The starting design was a 73-residue minibinder with three helices, set against a largely helical surface of a carboxymuconolactone decarboxylase family protein from Burkholderiaceae.

Target sequence: MRPRLAPRDRSLVTVSALVANGQVGQIPYHLNRAMDNGLTRDDASEVLTQLAFYAGWPNVFSAMPAFKDVFAKRS

Starting binder sequence: MSEEIEEALKIARLIKVYLNNPGIPKEEIRELALALFESAERVYKEVFPDLISYEEFQRQFREAYRILLRKLQ

A model of the two together, with the target as the first chain:
């Protein structure tokens, strides 16, 4: 049986929910999974842009340091 | 490409500047936040004029700005 949602897309949905709920502590694990499955740095920046308009700027800015840390460690 | 798409791409590029700069100085964060505010304001006025009030957008952005600066003290 094949999955209905690709692993990248599934991880992206999870990260987006964590950002929208302010659950910053869980972001590093799921963002790393998303990036391991093909989510690019450009993709991540666009995801945060989209979420800022719909989940609110405070939630996105709270998440941005966690994204930055993941980016730095993956260099 | 439409102006709305261009402003959204500019916002994404500005966020990317922050994400790729682990040592970003406070002065650059302020400049980045002002550029983000200007681009977001244009999107709200042209693409989503009724999404939230201008006062609510300002309130959200002011709070977000304090959060970002507090994390970098």
């Amino acid at each position: 049986m094949r999955p209905r949602l690709a692993p990248r897309d599934r991880s992206l949905v999870t990260v987006s929910a964590l950002v929208a709920n302010g659950q910053v502590g869980q972001i590093p694990y799921h963002l790393n999974r998303a990036m391991d499955n093909g989510l690019t740095r450009d993709d991540a920046s666009e995801v945060l842009t989209q979420l800022a308009f719909y989940a609110g700027w405070p939630n996105v800015f709270s998440a941005m340091p966690a994204f930055k840390d993941v980016f730095a460690k993956r260099s | 490409m439409s102006e709305e798409i261009e402003e959204a791409l500019k916002i994404a590029r500005l966020i990317k500047v922050y994400l790729n700069n682990p040592g970003i100085p406070k002065e650059e964060i302020r400049e980045l936040a002002l550029a983000l505010f200007e681009s977001a304001e244009r999107v709200y006025k042209e693409v989503f004029p009724d999404l939230i009030s201008y006062e609510e957008f300002q309130r959200q952005f002011r709070e977000a700005y304090r959060i970002l600066l507090r994390k970098l003290q």

On binder helix 1, I11, I15, Y18 and L19 covered a mostly nonpolar stretch that included target L48, T49, F53, M64 and F71. At its edge, binder K16 formed a salt bridge with target D42. Helices 2 and 3 gathered around target F53, W57, P58 and F61, and binder Q60 hydrogen-bonded to the backbone of that tryptophan. All structures and outcomes here were computed, and none was measured in a laboratory.

## Variant 1: N20D

Introduced into the binder, N20D improved the predicted affinity. At the end of helix 1, the asparagine had hydrogen-bonded to target R41. Aspartate, similar in size but negatively charged, made this a salt bridge, while binder K16 gained contact with the same arginine. Charge pairing may have helped, although packing also shifted elsewhere. The edit entered the working design.

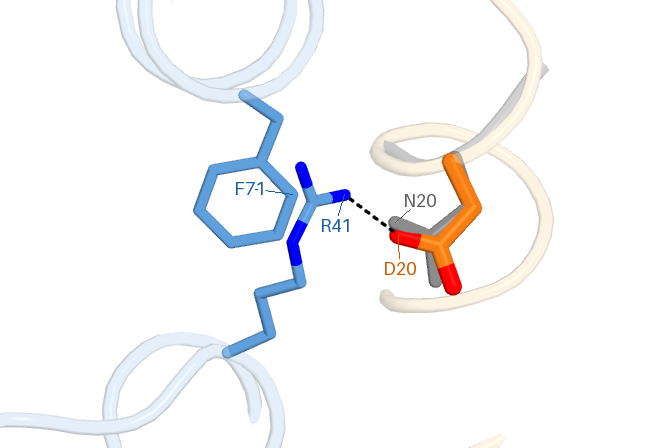
N20D near target R41 and F71, with the old side chain in gray, the new one in orange and target residues in blue. Dashes in these pictures mark polar contacts in a single prediction; a bond that most other predictions lack is treated as absent in the text.

## Variant 2: A64D

For A64D, the computed verdict was strongly destabilizing for binding. The helix 3 alanine had packed against target W57, P58 and F61, and with aspartate there the binder could not be placed reliably. A larger, charged group was probably hard to bury among those rings. The edit was dropped.

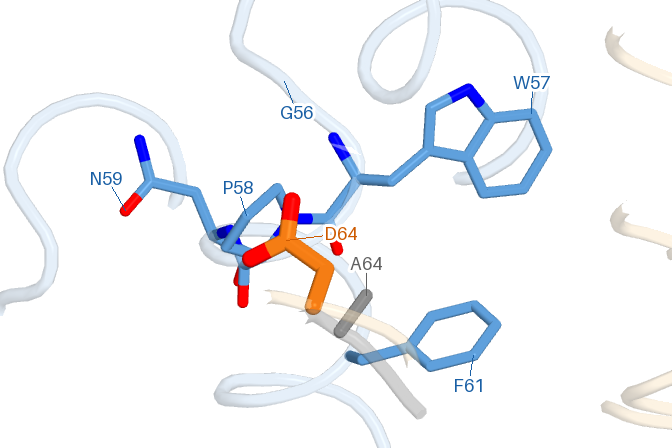
A64D laid onto the earlier pose, near target W57, P58 and F61.

## Variant 3: D20S

Against the working design, the predicted binding of D20S was judged about equivalent. Serine gave up the salt bridge to target R41 and only grazed target F71, but the backbone of binder N21 gained a hydrogen bond to target K68. The salt bridge therefore seemed replaceable. The working design kept D20.

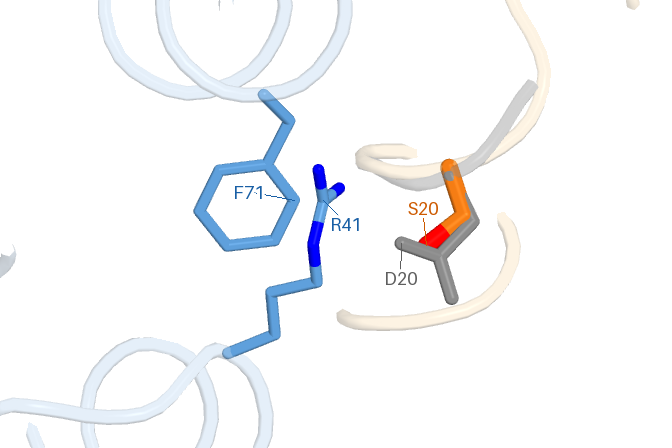
D20S beside target R41 and F71.

## Variant 4: E63R

In modelled binding, E63R was essentially unchanged. Both side chains lay against target P58 from helix 3, suggesting that this contact used their carbon stems more than their charged tips. E63 was retained.

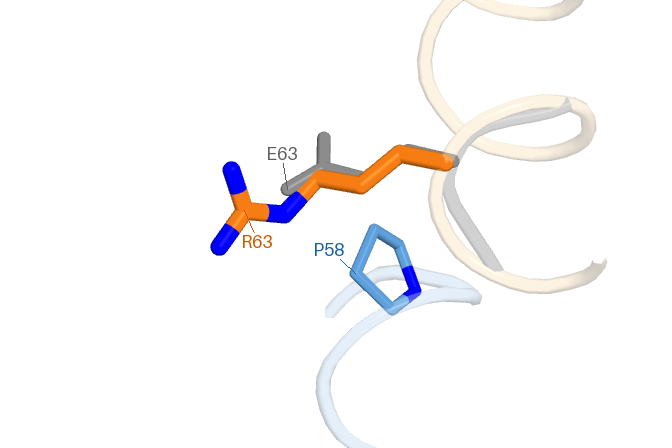
E63R next to target P58.

## Variant 5: F61K

The binder edit F61K gave higher predicted affinity than the working design. The helix 3 phenylalanine had packed against target W57 and F61, whereas lysine made no lasting target contact. Binder F37, on helix 2, now reached both target rings. Removing one bulky group may have let another fit better, so a residue that touches the target is not necessarily the best occupant of that space. K61 was carried forward.

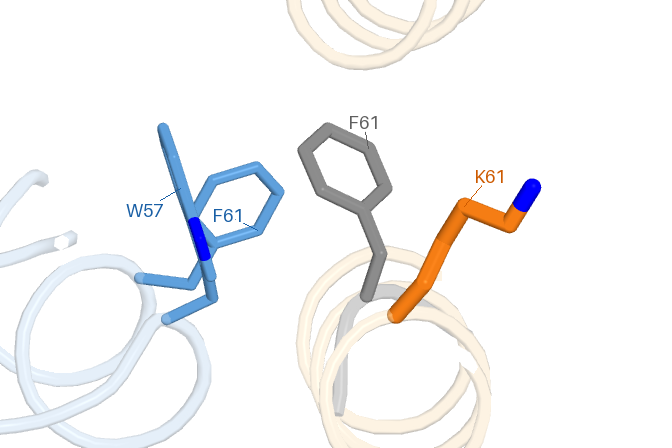
Binder F61K near target W57 and F61.

## Variant 6: A64G

A64G was predicted to make the binder hold the target far less well. Alanine had rested on target W57 and F61, while glycine only brushed target P58 and F61. Losing the methyl group may have loosened packing in this setting, and glycine also tends to destabilize helices. The working design kept its alanine.

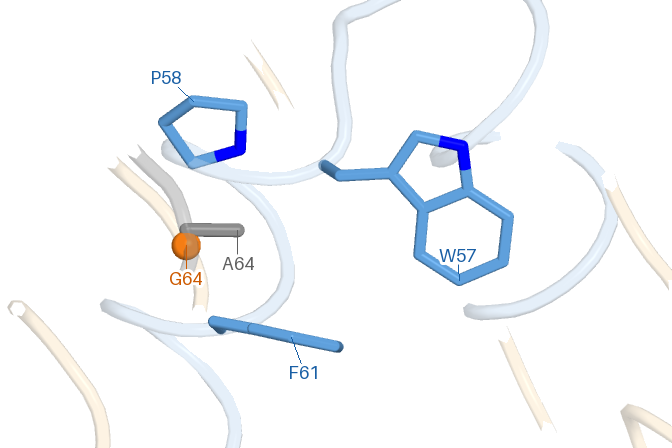
A64G facing target W57, P58 and F61.

## Variant 7: A33M, I52T, K61F

Introduced together, A33M, I52T and K61F compromised the predicted affinity. On helix 2, methionine touched target F61 as alanine had, and loop position 52 had no stable target contact either way. The restored phenylalanine reclaimed target W57 and F61, while binder F37 lost both. This fitted the idea that the two binder rings competed, although the three edits could not be separated. None was kept.

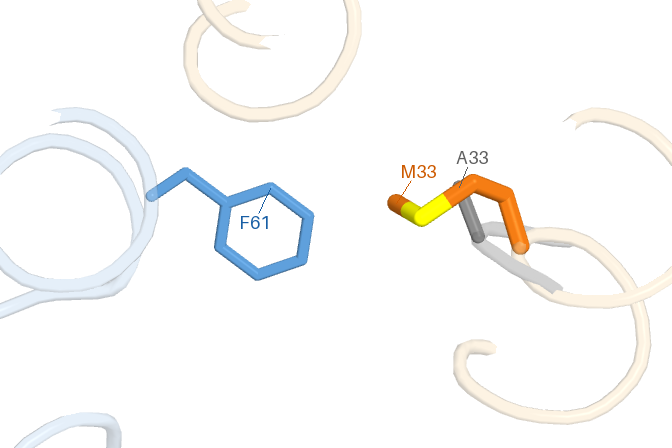
A33M beside target F61.

## Variant 8: F37L, Y44H, A64G

The computed verdict on F37L, Y44H and A64G together was destabilizing for binding. On helix 2, leucine kept contact with target F61 but lost W57, while histidine preserved the tyrosine's packing on target F53 and its hydrogen bond to W57. Glycine again made only glancing contact. Thinner coverage of the tryptophan was a plausible cause, and the set was discarded.

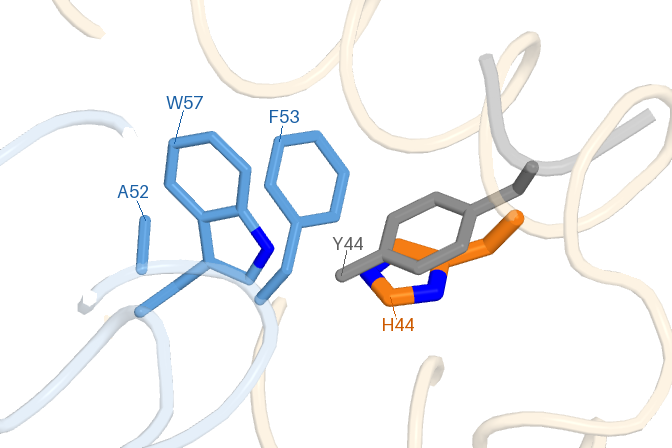
Y44H near target A52, F53 and W57.

## Variant 9: L19V, D20E, N21E

With L19V, D20E and N21E, predicted binding was judged far worse than in the working design. Binder L19 had reached target L48, F67, K68 and F71; the shorter valine touched only M64 and F71. Binder E20 hydrogen-bonded to target S45, but lost the R41 salt bridge and came close to the negative target D42. In the loop, binder E21 made a backbone hydrogen bond to target K68. Lost packing and charge repulsion may have outweighed the new bonds. The edits were dropped.

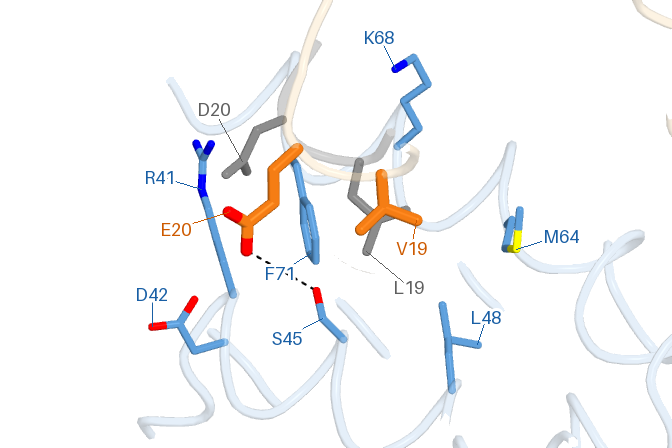
L19V and D20E among target R41, D42, S45, L48, K68 and F71.

## Variant 10: E63R

In modelled binding, E63R was severely impaired this time. Glutamate had packed on target P58, but the arginine variant yielded no dependable arrangement of the complex. The working design had acquired only F61K since the earlier, neutral test, so the two positive residues may have been poorly compatible, though the contacts did not show why. E63 stayed.

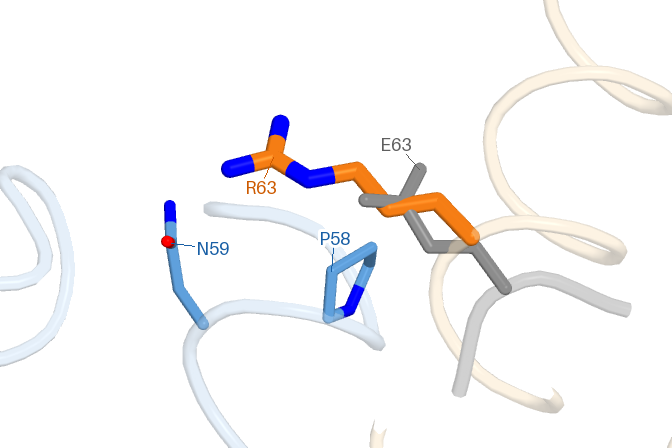
E63R near target P58 and N59.

## Variant 11: F37M, A40P, V43I

The combination of F37M, A40P and V43I had far lower predicted affinity than the working design, and its position on the target was uncertain. These helix 2 residues had together covered target F53, W57 and F61. Proline interrupts a helix's backbone hydrogen bonds, making A40P a natural suspect, but an aromatic ring was also lost and a valine enlarged. All three edits were rejected.

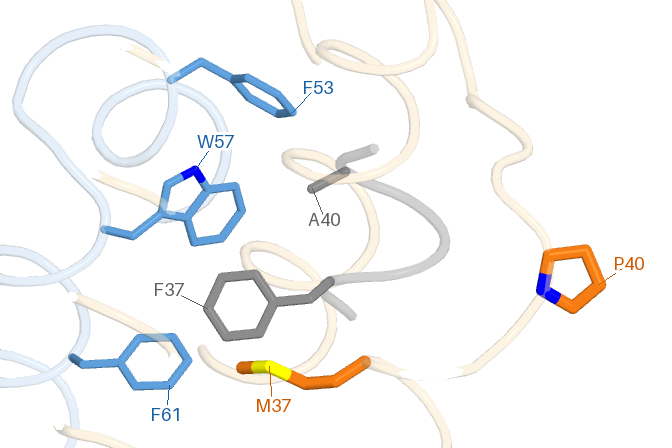
F37M and A40P laid onto the earlier pose, near target F53, W57 and F61.

## Variant 12: L36M, F57L, Q60K

L36M, F57L and Q60K together were expected to make the binder hold the target far more weakly, and no trustworthy binding mode emerged. All three original residues had packed on target W57, and binder Q60 had also hydrogen-bonded to its backbone. Lysine cannot reproduce an amide's bonding pattern, and the other edits reshaped the nonpolar surroundings, so any of them could have contributed. None was retained.

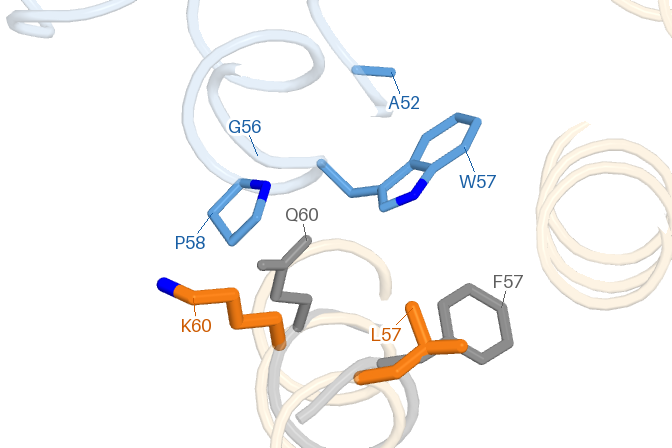
Binder Q60K and F57L laid onto the earlier pose, near target G56, W57 and P58.

## Variant 13: A8R

Introduced into helix 1, A8R sharply reduced the predicted affinity. Alanine had scarcely reached target T49, whereas arginine hydrogen-bonded to target Q50 and packed on F53. Meanwhile, binder I11 lost target T49, and binder A12 lost both its packing on target E46 and its backbone hydrogen bond to T49. The long side chain apparently made its new contacts at the cost of the helix's seating. A8 was kept.

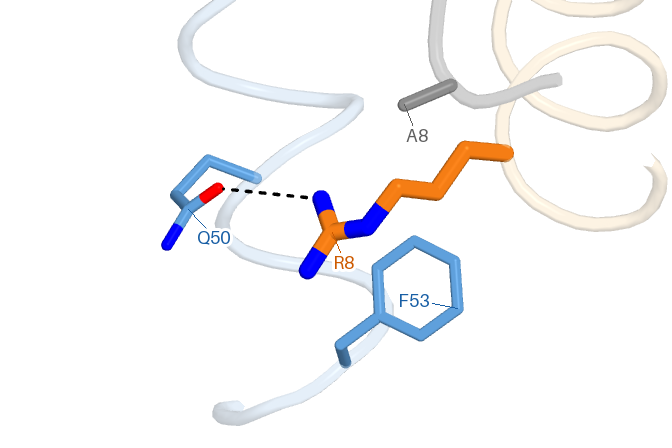
A8R beside target Q50 and F53.

## Variant 14: E31A

For E31A, the computed verdict was roughly neutral for binding. Neither residue at this helix 2 position consistently touched the target, which probably explained why removing the charge mattered so little. The working design kept E31.

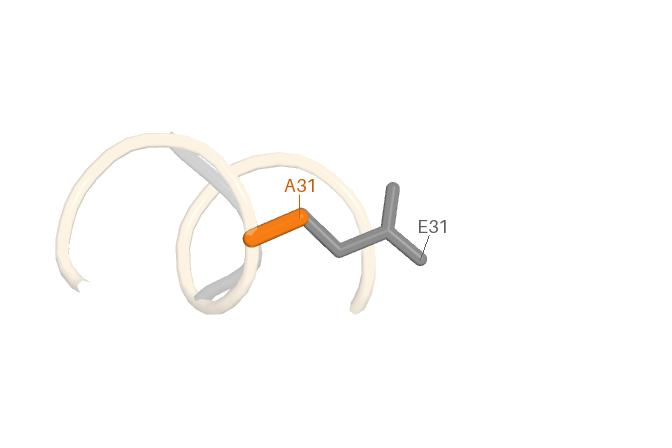
E31A, with no target residue close enough to be drawn.

## Variant 15: I11V, L51E, Q60N

Against the working design, predicted binding with I11V, L51E and Q60N was judged far worse, and the placement was unreliable. Binder I11 had packed on target T49, F53 and W57, and binder L51 had reached target F53 and Y54 from a loop. The edits shortened the first and put a charge on the second, while asparagine may have been too short for the glutamine's bond to the target W57 backbone. Their shares of the loss were unknown, and none was adopted.

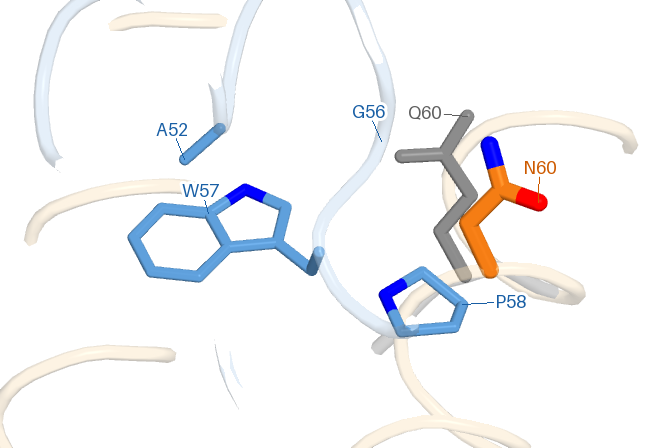
Q60N near target G56, W57 and P58.

## Variant 16: L36I, A64G, L69D

In modelled binding, the variant with L36I, A64G and L69D was improved. On helix 2, isoleucine kept the leucine's contact with target W57 but lost F61. Glycine only skimmed target F61, binder L68 lost that ring too, and position 69 on helix 3 made no persistent target contact before or after. These changes did not explain the gain. Since A64G alone had been strongly unfavorable, its effect probably depended on its companions. All three edits were carried forward.

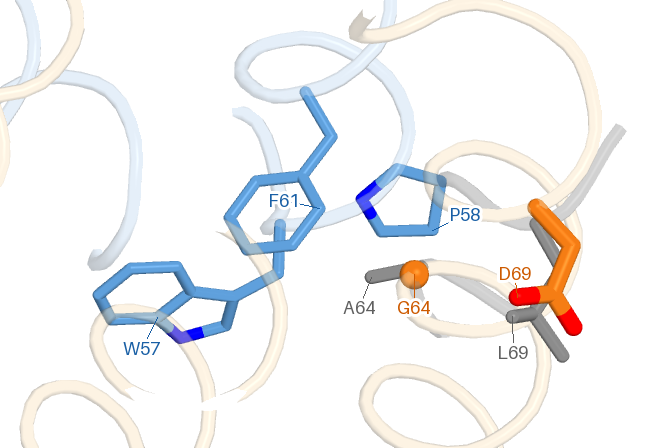
A64G and L69D, shown with target W57, P58 and F61.

## The best design and what the target wants

The best design carried N20D, L36I, F61K, A64G and L69D. Its predicted binding was far better than that of the starting design, and its interface was modelled with confidence.

Final binder sequence: MSEEIEEALKIARLIKVYLDNPGIPKEEIRELALAIFESAERVYKEVFPDLISYEEFQRQKREGYRILDRKLQ

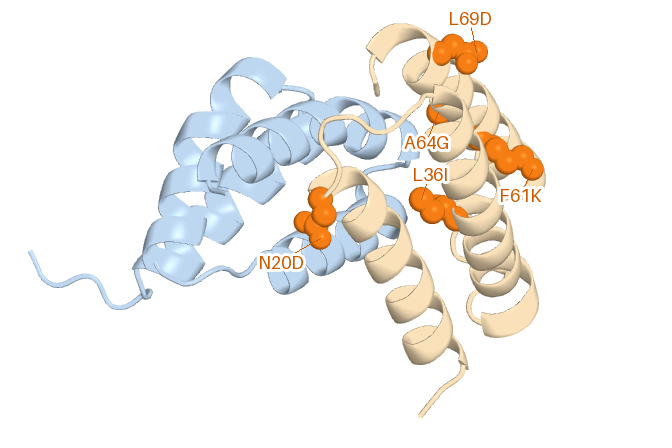
The whole final complex, with the target in pale blue, the binder in pale orange and side chains that differ from the start as orange spheres.

The predictions favored close nonpolar packing around target F53, W57, P58 and F61. Binder I11, A33, I36, F37, A40, V43, Y44, L51 and I67 supplied much of it, with hydrogen bonds to target W57 from binder Y44 and Q60. Lysine was preferred to phenylalanine at binder position 61, apparently leaving room for F37. Most of the other positions were changed only in groups or not at all, so their individual requirements were less certain.

Along helix 1, the models favored a small residue at position 8 and hydrophobic side chains at 15, 18 and 19, with leucine reaching target L48, F67 and F71. Binder K16 and D20 complemented target D42 and R41, although serine served about as well at position 20.

The predictions argued against bulk at binder position 8, a negative charge at 64, and arginine at 63 alongside K61. Less directly, they warned against proline within helix 2, a charge at 51, shorter side chains at 11, 19 and 60, and glutamate at 20 near target D42. Position 64 appeared to need a small, uncharged residue, with glycine favored only in the company of L36I and L69D.